The target is the phage head-tail joining protein from Sphingomonas.

Target sequence: MTVSAGELRHRIDIVRSAKTPTGRGGFTETVATIAGNVAAKVEGLTGTEAVKEKVLRGVRVYRLTIRWRPGILTSDRISYSGDPEPLNIRSAVDLDGRRRWLVIHADTEA

Starting binder: MSPRYRRIDEGLQRLIDFFDRRTQRAKRAGDPDLALEFADLKFLAELLQRINRRRAAEEEAAANQ

Backbone model:
């Protein structure tokens, strides 16, 4: 797998929501930044406009590559300035096992 | 879920499982570029499965109104 640092041309934030019990049977939701201003390669995976609208129902899909790090959960989300919607993380994997790069698949489906 | 949506869901699940196995096989073989191709396909199949499940839920909700 060949990735160079010069390809990480975008900045993203990785965020996590947590529900904390209030003690009254309810929850307070908090959002924490797990990693801020992370350099990323951001690639859109949607093909033609017809596929995006008819098959994907307007859902945008991305592959993001960052430097390897532990602690990212598939329940986390990505804030990326190139898309107004949060990107929901579906997987985060080290495809060559060398702990250099982490490939994240994410989309805007709620 | 109607039989049509169930058949599509099951077909997509088989594709997801196949692409996952091929991703892992390519990783073990030291071919991360091939692993990435299968990981992309797995991701897209999973998205299609979620969309299919949403369509099924929308149809069920409409039938209950």
């Amino acid at each position: 797998m060949t990735v160079s640092a010069g390809e990480l041309r975008h900045r993203i934030d990785i965020v996590r929501s947590a529900k904390t019990p209030t003690g009254r049977g309810g929850f307070t939701e908090t959002v924490a930044t797990i990693a801020g201003n992370v350099a990323a390669k951001v690639e859109g995976l949607t093909g033609t406009e017809a596929v995006k609208e008819k098959v994907l129902r307007g859902v945008r899909v991305y592959r993001l590559t960052i430097r390897w790090r532990p602690g990212i959960l598939t329940s986390d989300r990505i804030s990326y300035s190139g898309d107004p919607e949060p990107l929901n993380i579906r997987s985060a994997v080290d495809l060559d096992g060398r702990r250099r790069w982490l490939v994240i698949h994410a989309d805007t489906e709620a | 879920m109607s039989p049509r949506y169930r058949r599509i869901d099951e077909g997509l699940q088989r594709l997801i499982d196949f692409f996952d196995r091929r991703t892992q096989r390519a990783k073990r073989a030291g071919d991360p570029d091939l692993a990435l191709e299968f990981a992309d396909l797995k991701f897209l199949a999973e998205l299609l499965q979620r969309i299919n499940r949403r369509r099924a839920a929308e149809e069920e909700a409409a039938a209950n109104q």

All structures and binding outcomes here are computed predictions, not measurements.

Q: What does R50->Q, in the binder's second helix, do to the starting design?

A: The variant is predicted to bind more weakly, so the start remains the reference, the best design so far. R50 forms salt bridges with target D107 and E109, whereas glutamine only grazes target R90 and E109. Those bridges apparently outweigh any repulsion between R50 and target R90.

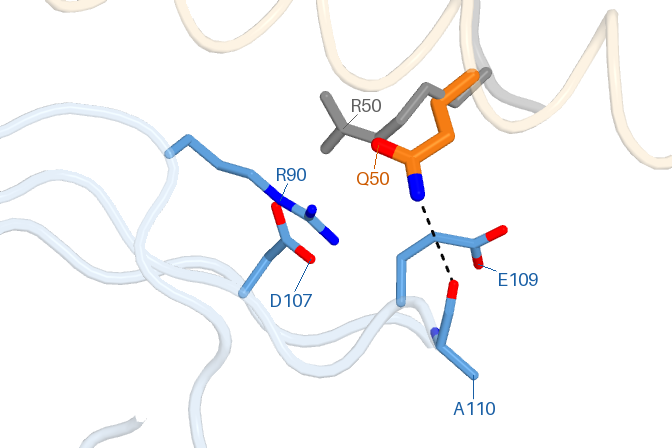
R50->Q with target R90, D107, E109 and A110, showing the old side chain in gray, the new one in orange and target residues in blue. Only one of the repeated predictions is pictured each time, with dashes for its possible hydrogen bonds; only those that persist from model to model count as bonds in the text.

Q: How does D40->E/F43->Y/I51->R, along the same helix, fare?

A: It is a far poorer predicted binder and is dropped. In the reference, D40 forms a salt bridge with target R63 and a hydrogen bond to H105. Binder F43 nestles among target L45, V61, R90, H105 and A106, and binder I51 rests on target L56 and R57. The variant has no reliable placement, and no single replacement can be blamed.

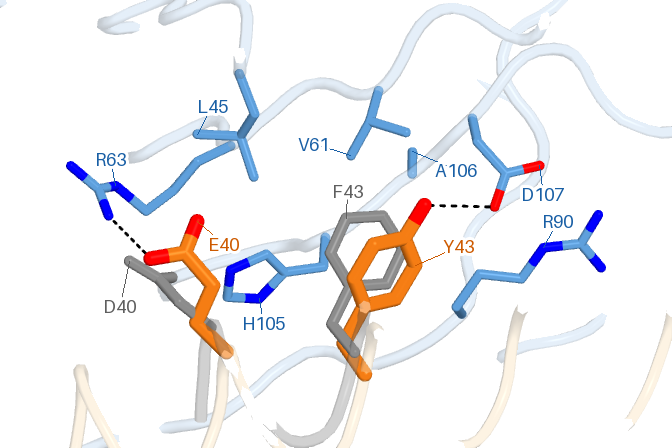
F43->Y and D40->E with target L45, V61, R63, R90 and H105.

Q: What about D40->A alone?

A: Predicted binding is far weaker, and the reference stays. No dependable complex emerges. Alanine cannot reproduce the carboxylate's bonds to target R63 and H105, which suggests that they anchor the helix.

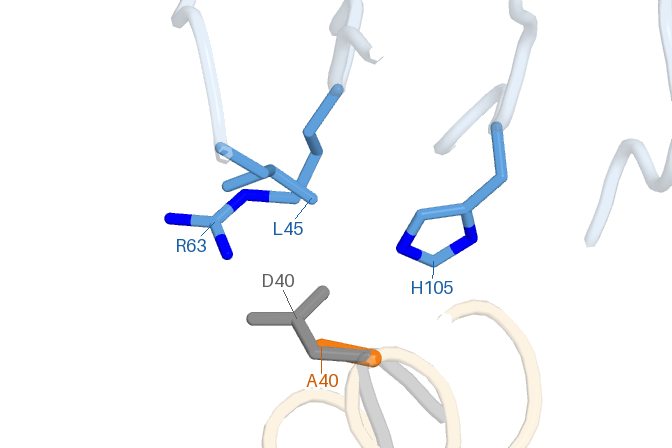
D40->A, laid onto the reference pose, with target L45, R63 and H105.

Q: What follows from D33->F/D40->N?

A: This variant is expected to bind far more weakly and is discarded. Its position on the target is uncertain. D33, early in the second helix, only brushes target M1 and T2. Asparagine keeps D40's size but lacks the charge that pairs with target R63, a plausible cause, though the phenylalanine may contribute.

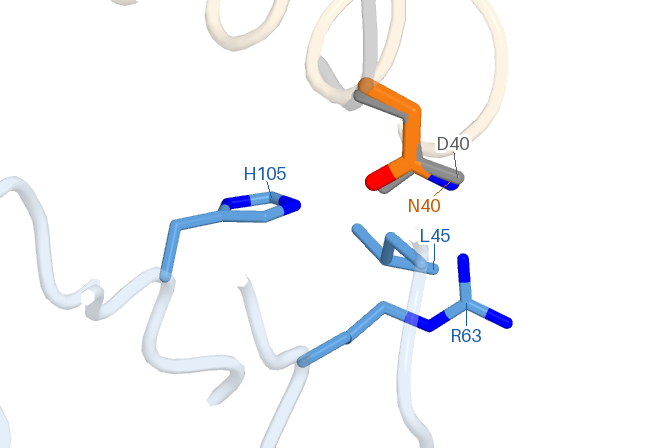
D40->N, laid onto the reference pose, with target L45, R63 and H105.

Q: How does L36->W/I51->M/E58->W compare with the reference?

A: It is a much poorer predicted binder and is not kept. In the reference, L36 lies against target R63 and L95, I51 against target L56 and R57, and E58 pairs with target R57. The variant cannot be placed reliably. Crowding at position 36 and the loss of a salt bridge are both possible explanations.

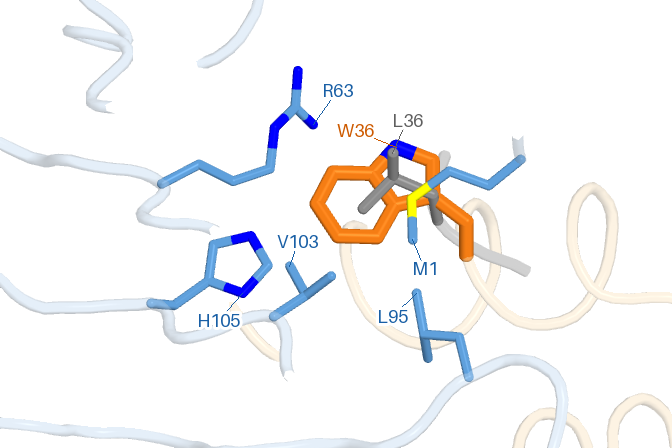
L36->W with target M1, R63, L95, V103 and H105.

Q: What is the effect of D33->P?

A: Predicted binding is about the same, and the reference stands. The faint contact with target M1 and T2 fades, apparently at little cost. Proline is often tolerated near the start of a helix, which may apply here.

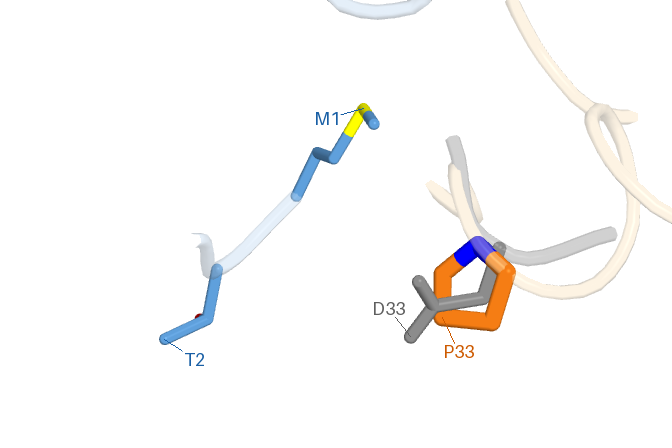
D33->P with target M1 and T2.

Q: What happens with F43->L/L44->A/R55->Y?

A: The variant is predicted to bind far more weakly and is set aside. It finds no convincing fit. Binder L44 only skims target V61, and binder R55 sits near the like-charged target R57, whereas F43 is broadly packed. Losing that ring is the likeliest cause, but it is not tested alone.

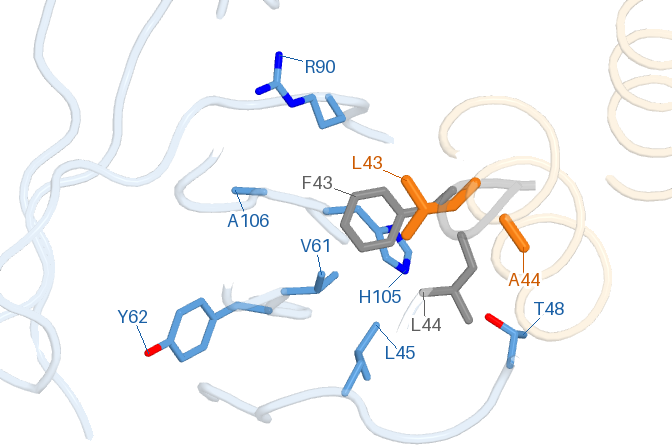
F43->L and L44->A with target L45, V61, R90, H105 and A106.

Q: Where does A39->N/R50->H stand?

A: It is a far poorer predicted binder, so the reference holds. A39 lightly touches target H105, while asparagine leans on target L95. Histidine meets target E109 and hydrogen-bonds to the A110 backbone, but lacks R50's salt bridges. Binder P32, F43 and L47 also lose some packing. The new contacts seem a poor substitute.

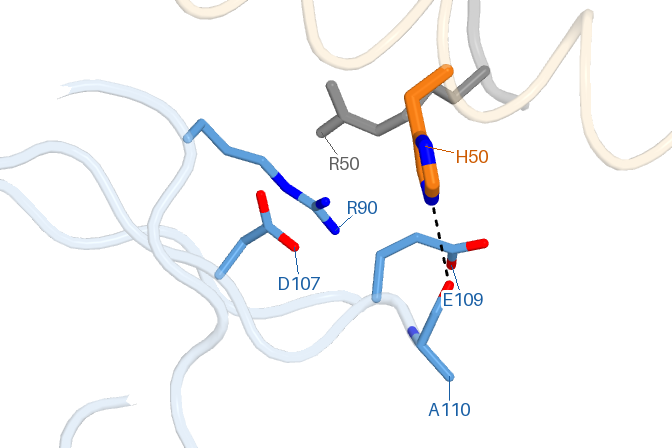
R50->H with target R90, D107, E109 and A110.

Q: What does E10->R/K27->M, in the first helix, do?

A: This variant is predicted to bind more tightly and becomes the reference. Position 10 has no lasting target contact before or after. Lysine and methionine at 27 both lie against target L95. An uncharged side chain may suit that leucine better, but the charge reversal at 10 could also matter.

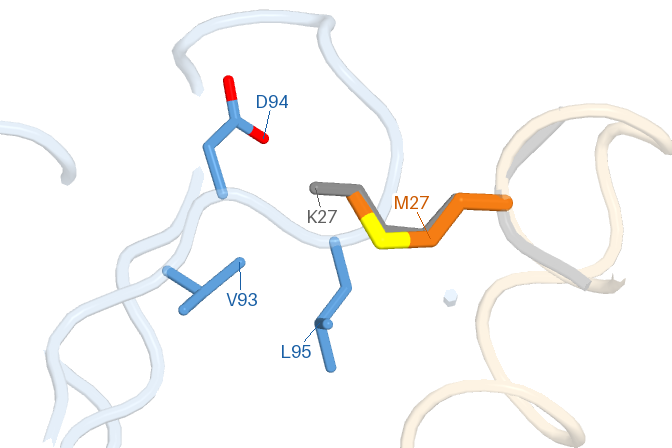
K27->M with target V93, D94 and L95.

Q: How does the binder respond to L47->M, in the second helix?

A: Predicted binding weakens, and leucine stays. In this reference, L47 touches target V59 and E109, whereas methionine shifts to target L56 and V61. Both side chains are hydrophobic, so leucine's branched shape may be what counts.

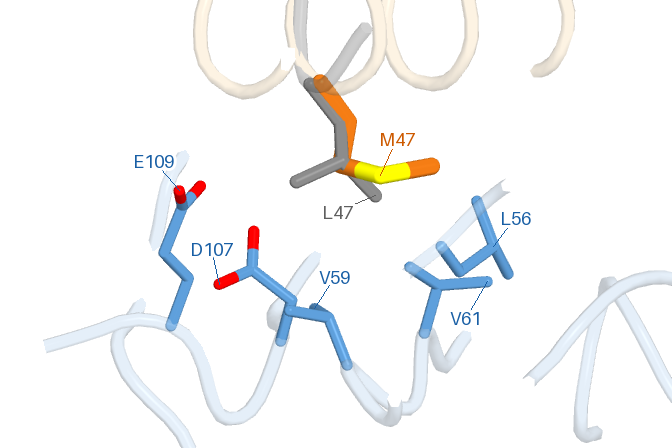
L47->M with target L56, V59, V61, D107 and E109.

Q: What comes of L41->K, in the same helix?

A: It gives a better predicted binder, the new reference. Neither side chain holds a contact with the target. Elsewhere, binder D40, L44 and L47 gain packing against target L45, V61 and L56, respectively. The benefit may be indirect, through a small change in how the helix sits.

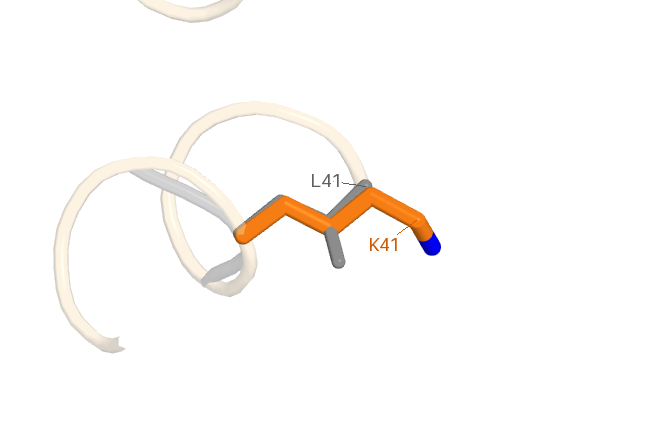
L41->K, with no target residue close enough to draw.

Q: How does L44->F/I51->V turn out?

A: It is predicted to bind about equally well and is not adopted. Phenylalanine keeps L44's contact with target V61 and adds target L45, which binder D40 no longer touches. Valine loosens I51's hold on target L56. Gains and losses may cancel.

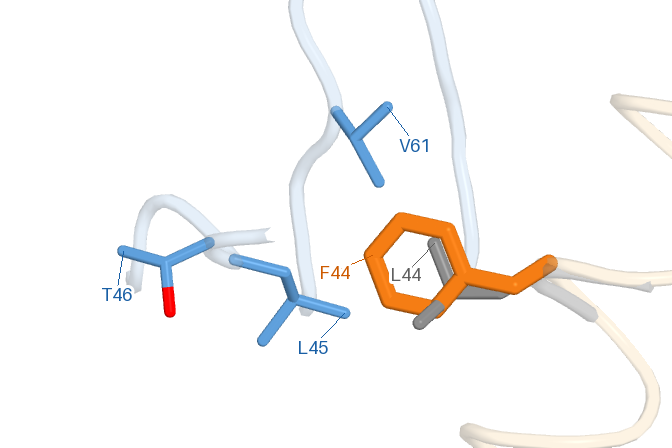
L44->F with target L45, T46 and V61.

Q: And F38->Y, also in the second helix?

A: Predicted binding is essentially unchanged, so the reference remains. Neither ring steadily engages the target, which may explain why the added hydroxyl matters little. Binder R55 loses a hydrogen bond to the backbone of target K54 without evident cost.

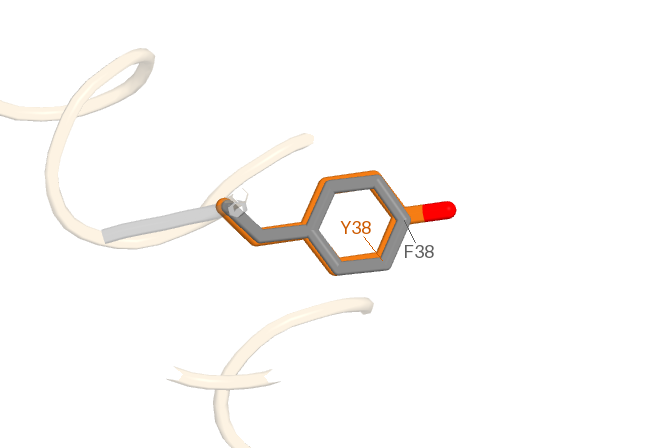
F38->Y, with no target residue close enough to draw.

Q: What results from L44->M/A45->S/E59->A?

A: Tighter binding is predicted, and this variant takes over as the reference. Methionine rests on target V61, as leucine does, while positions 45 and 59 make no stable target contact in either form. Binder R55 gains packing against target V55. The contacts do not reveal which replacement helps.

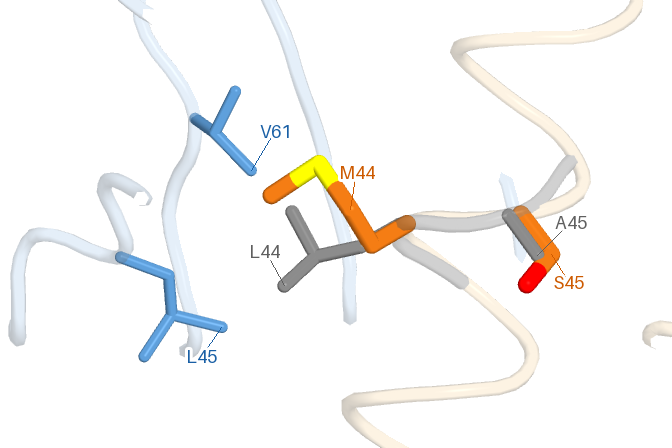
L44->M and A45->S with target L45 and V61.

Q: How does L36->E/R50->W fare?

A: It is a far poorer predicted binder and is dropped. No trustworthy arrangement is found. Glutamate puts a charge where L36 packs against target R63 and L95, and tryptophan cannot form R50's salt bridges to target D107 and E109. Either could contribute.

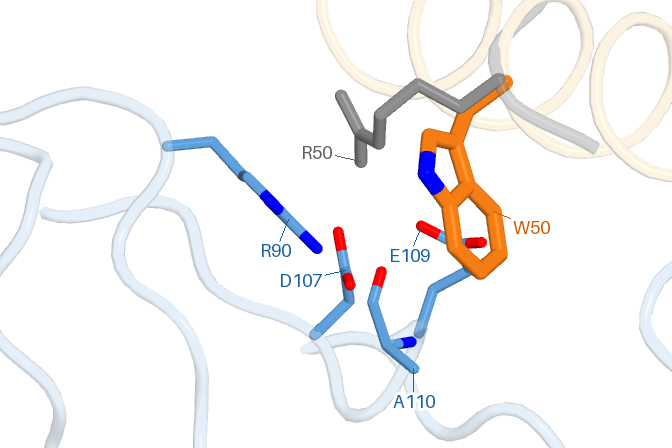
R50->W, laid onto the reference pose, with target R90, D107, E109 and A110.

Q: What is the effect of F43->Q/L48->F/R54->Q?

A: Predicted binding is much weaker, leaving the reference in place. The binding mode is unresolved. The variant trades F43's ring for a polar group, enlarges L48 beside target V55, and removes the charge pairing R54 with target E109. These effects cannot be separated.

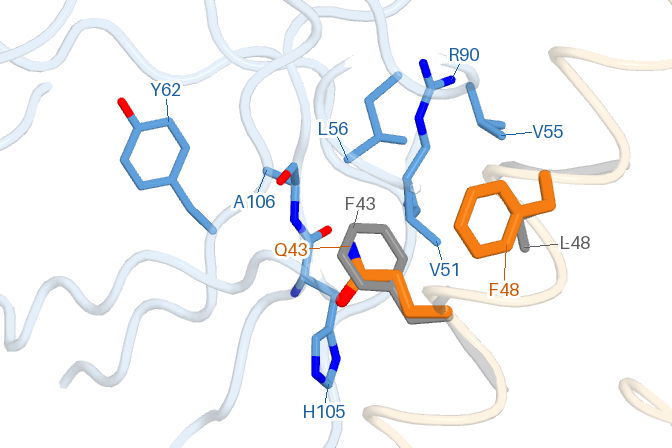
F43->Q and L48->F, laid onto the reference pose, with target V55, L56, R90, H105 and A106.

Q: What happens with F43->S/L47->V?

A: The variant is predicted to bind far more weakly and is not kept. It has no dependable docking position. Serine is much smaller than the ring lying between target L45, V61 and H105, and valine is shorter than the leucine reaching target L56, V59 and E109. Together they probably hollow out the hydrophobic center of the interface.

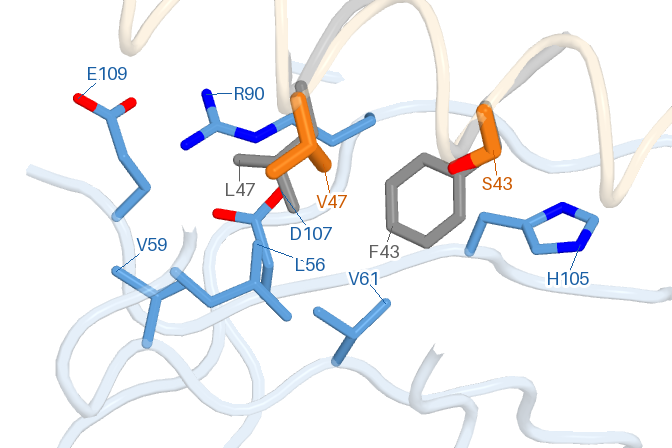
F43->S and L47->V, laid onto the reference pose, with target L56, V59, V61, H105 and E109.

The best design carries E10->R/K27->M/L41->K/L44->M/A45->S/E59->A. It is a far better predicted binder than the start, and its interface is modelled with confidence.

Final binder: MSPRYRRIDRGLQRLIDFFDRRTQRAMRAGDPDLALEFADKKFMSELLQRINRRRAAEAEAAANQ

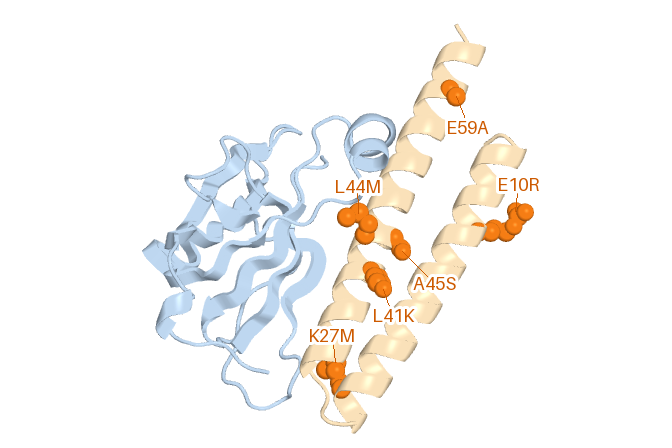
The whole final complex, with the target in pale blue, the binder in pale orange and side chains that differ from the start as orange spheres.

For this target, the predictions favor a helix with a hydrophobic center flanked by charged anchors. At the center, binder F43 sets an aromatic ring among target L45, V61, R90, H105, A106 and D107, and binder L47 fits a branched side chain against target L56, V59 and E109. On one side, an aspartate at 40 engages target R63 and H105. On the other, an arginine at 50 pairs with target D107 and E109, and another at 54 also pairs with E109.

Nonpolar side chains extend the interface. Binder M27, P32 and L36 surround target L95, while binder M44, L48 and I51 cover target V61, V55 and L56, respectively. Binder R55 adds hydrogen bonds to the backbone of target K54 and V55.

The predictions argue against removing the charge at 40 or 50, or exchanging L47 for methionine. Every variant that replaces F43 or L36 also fares far worse, although always with other replacements present. What they favor is keeping these positions intact while varying the rim of the interface and residues outside it.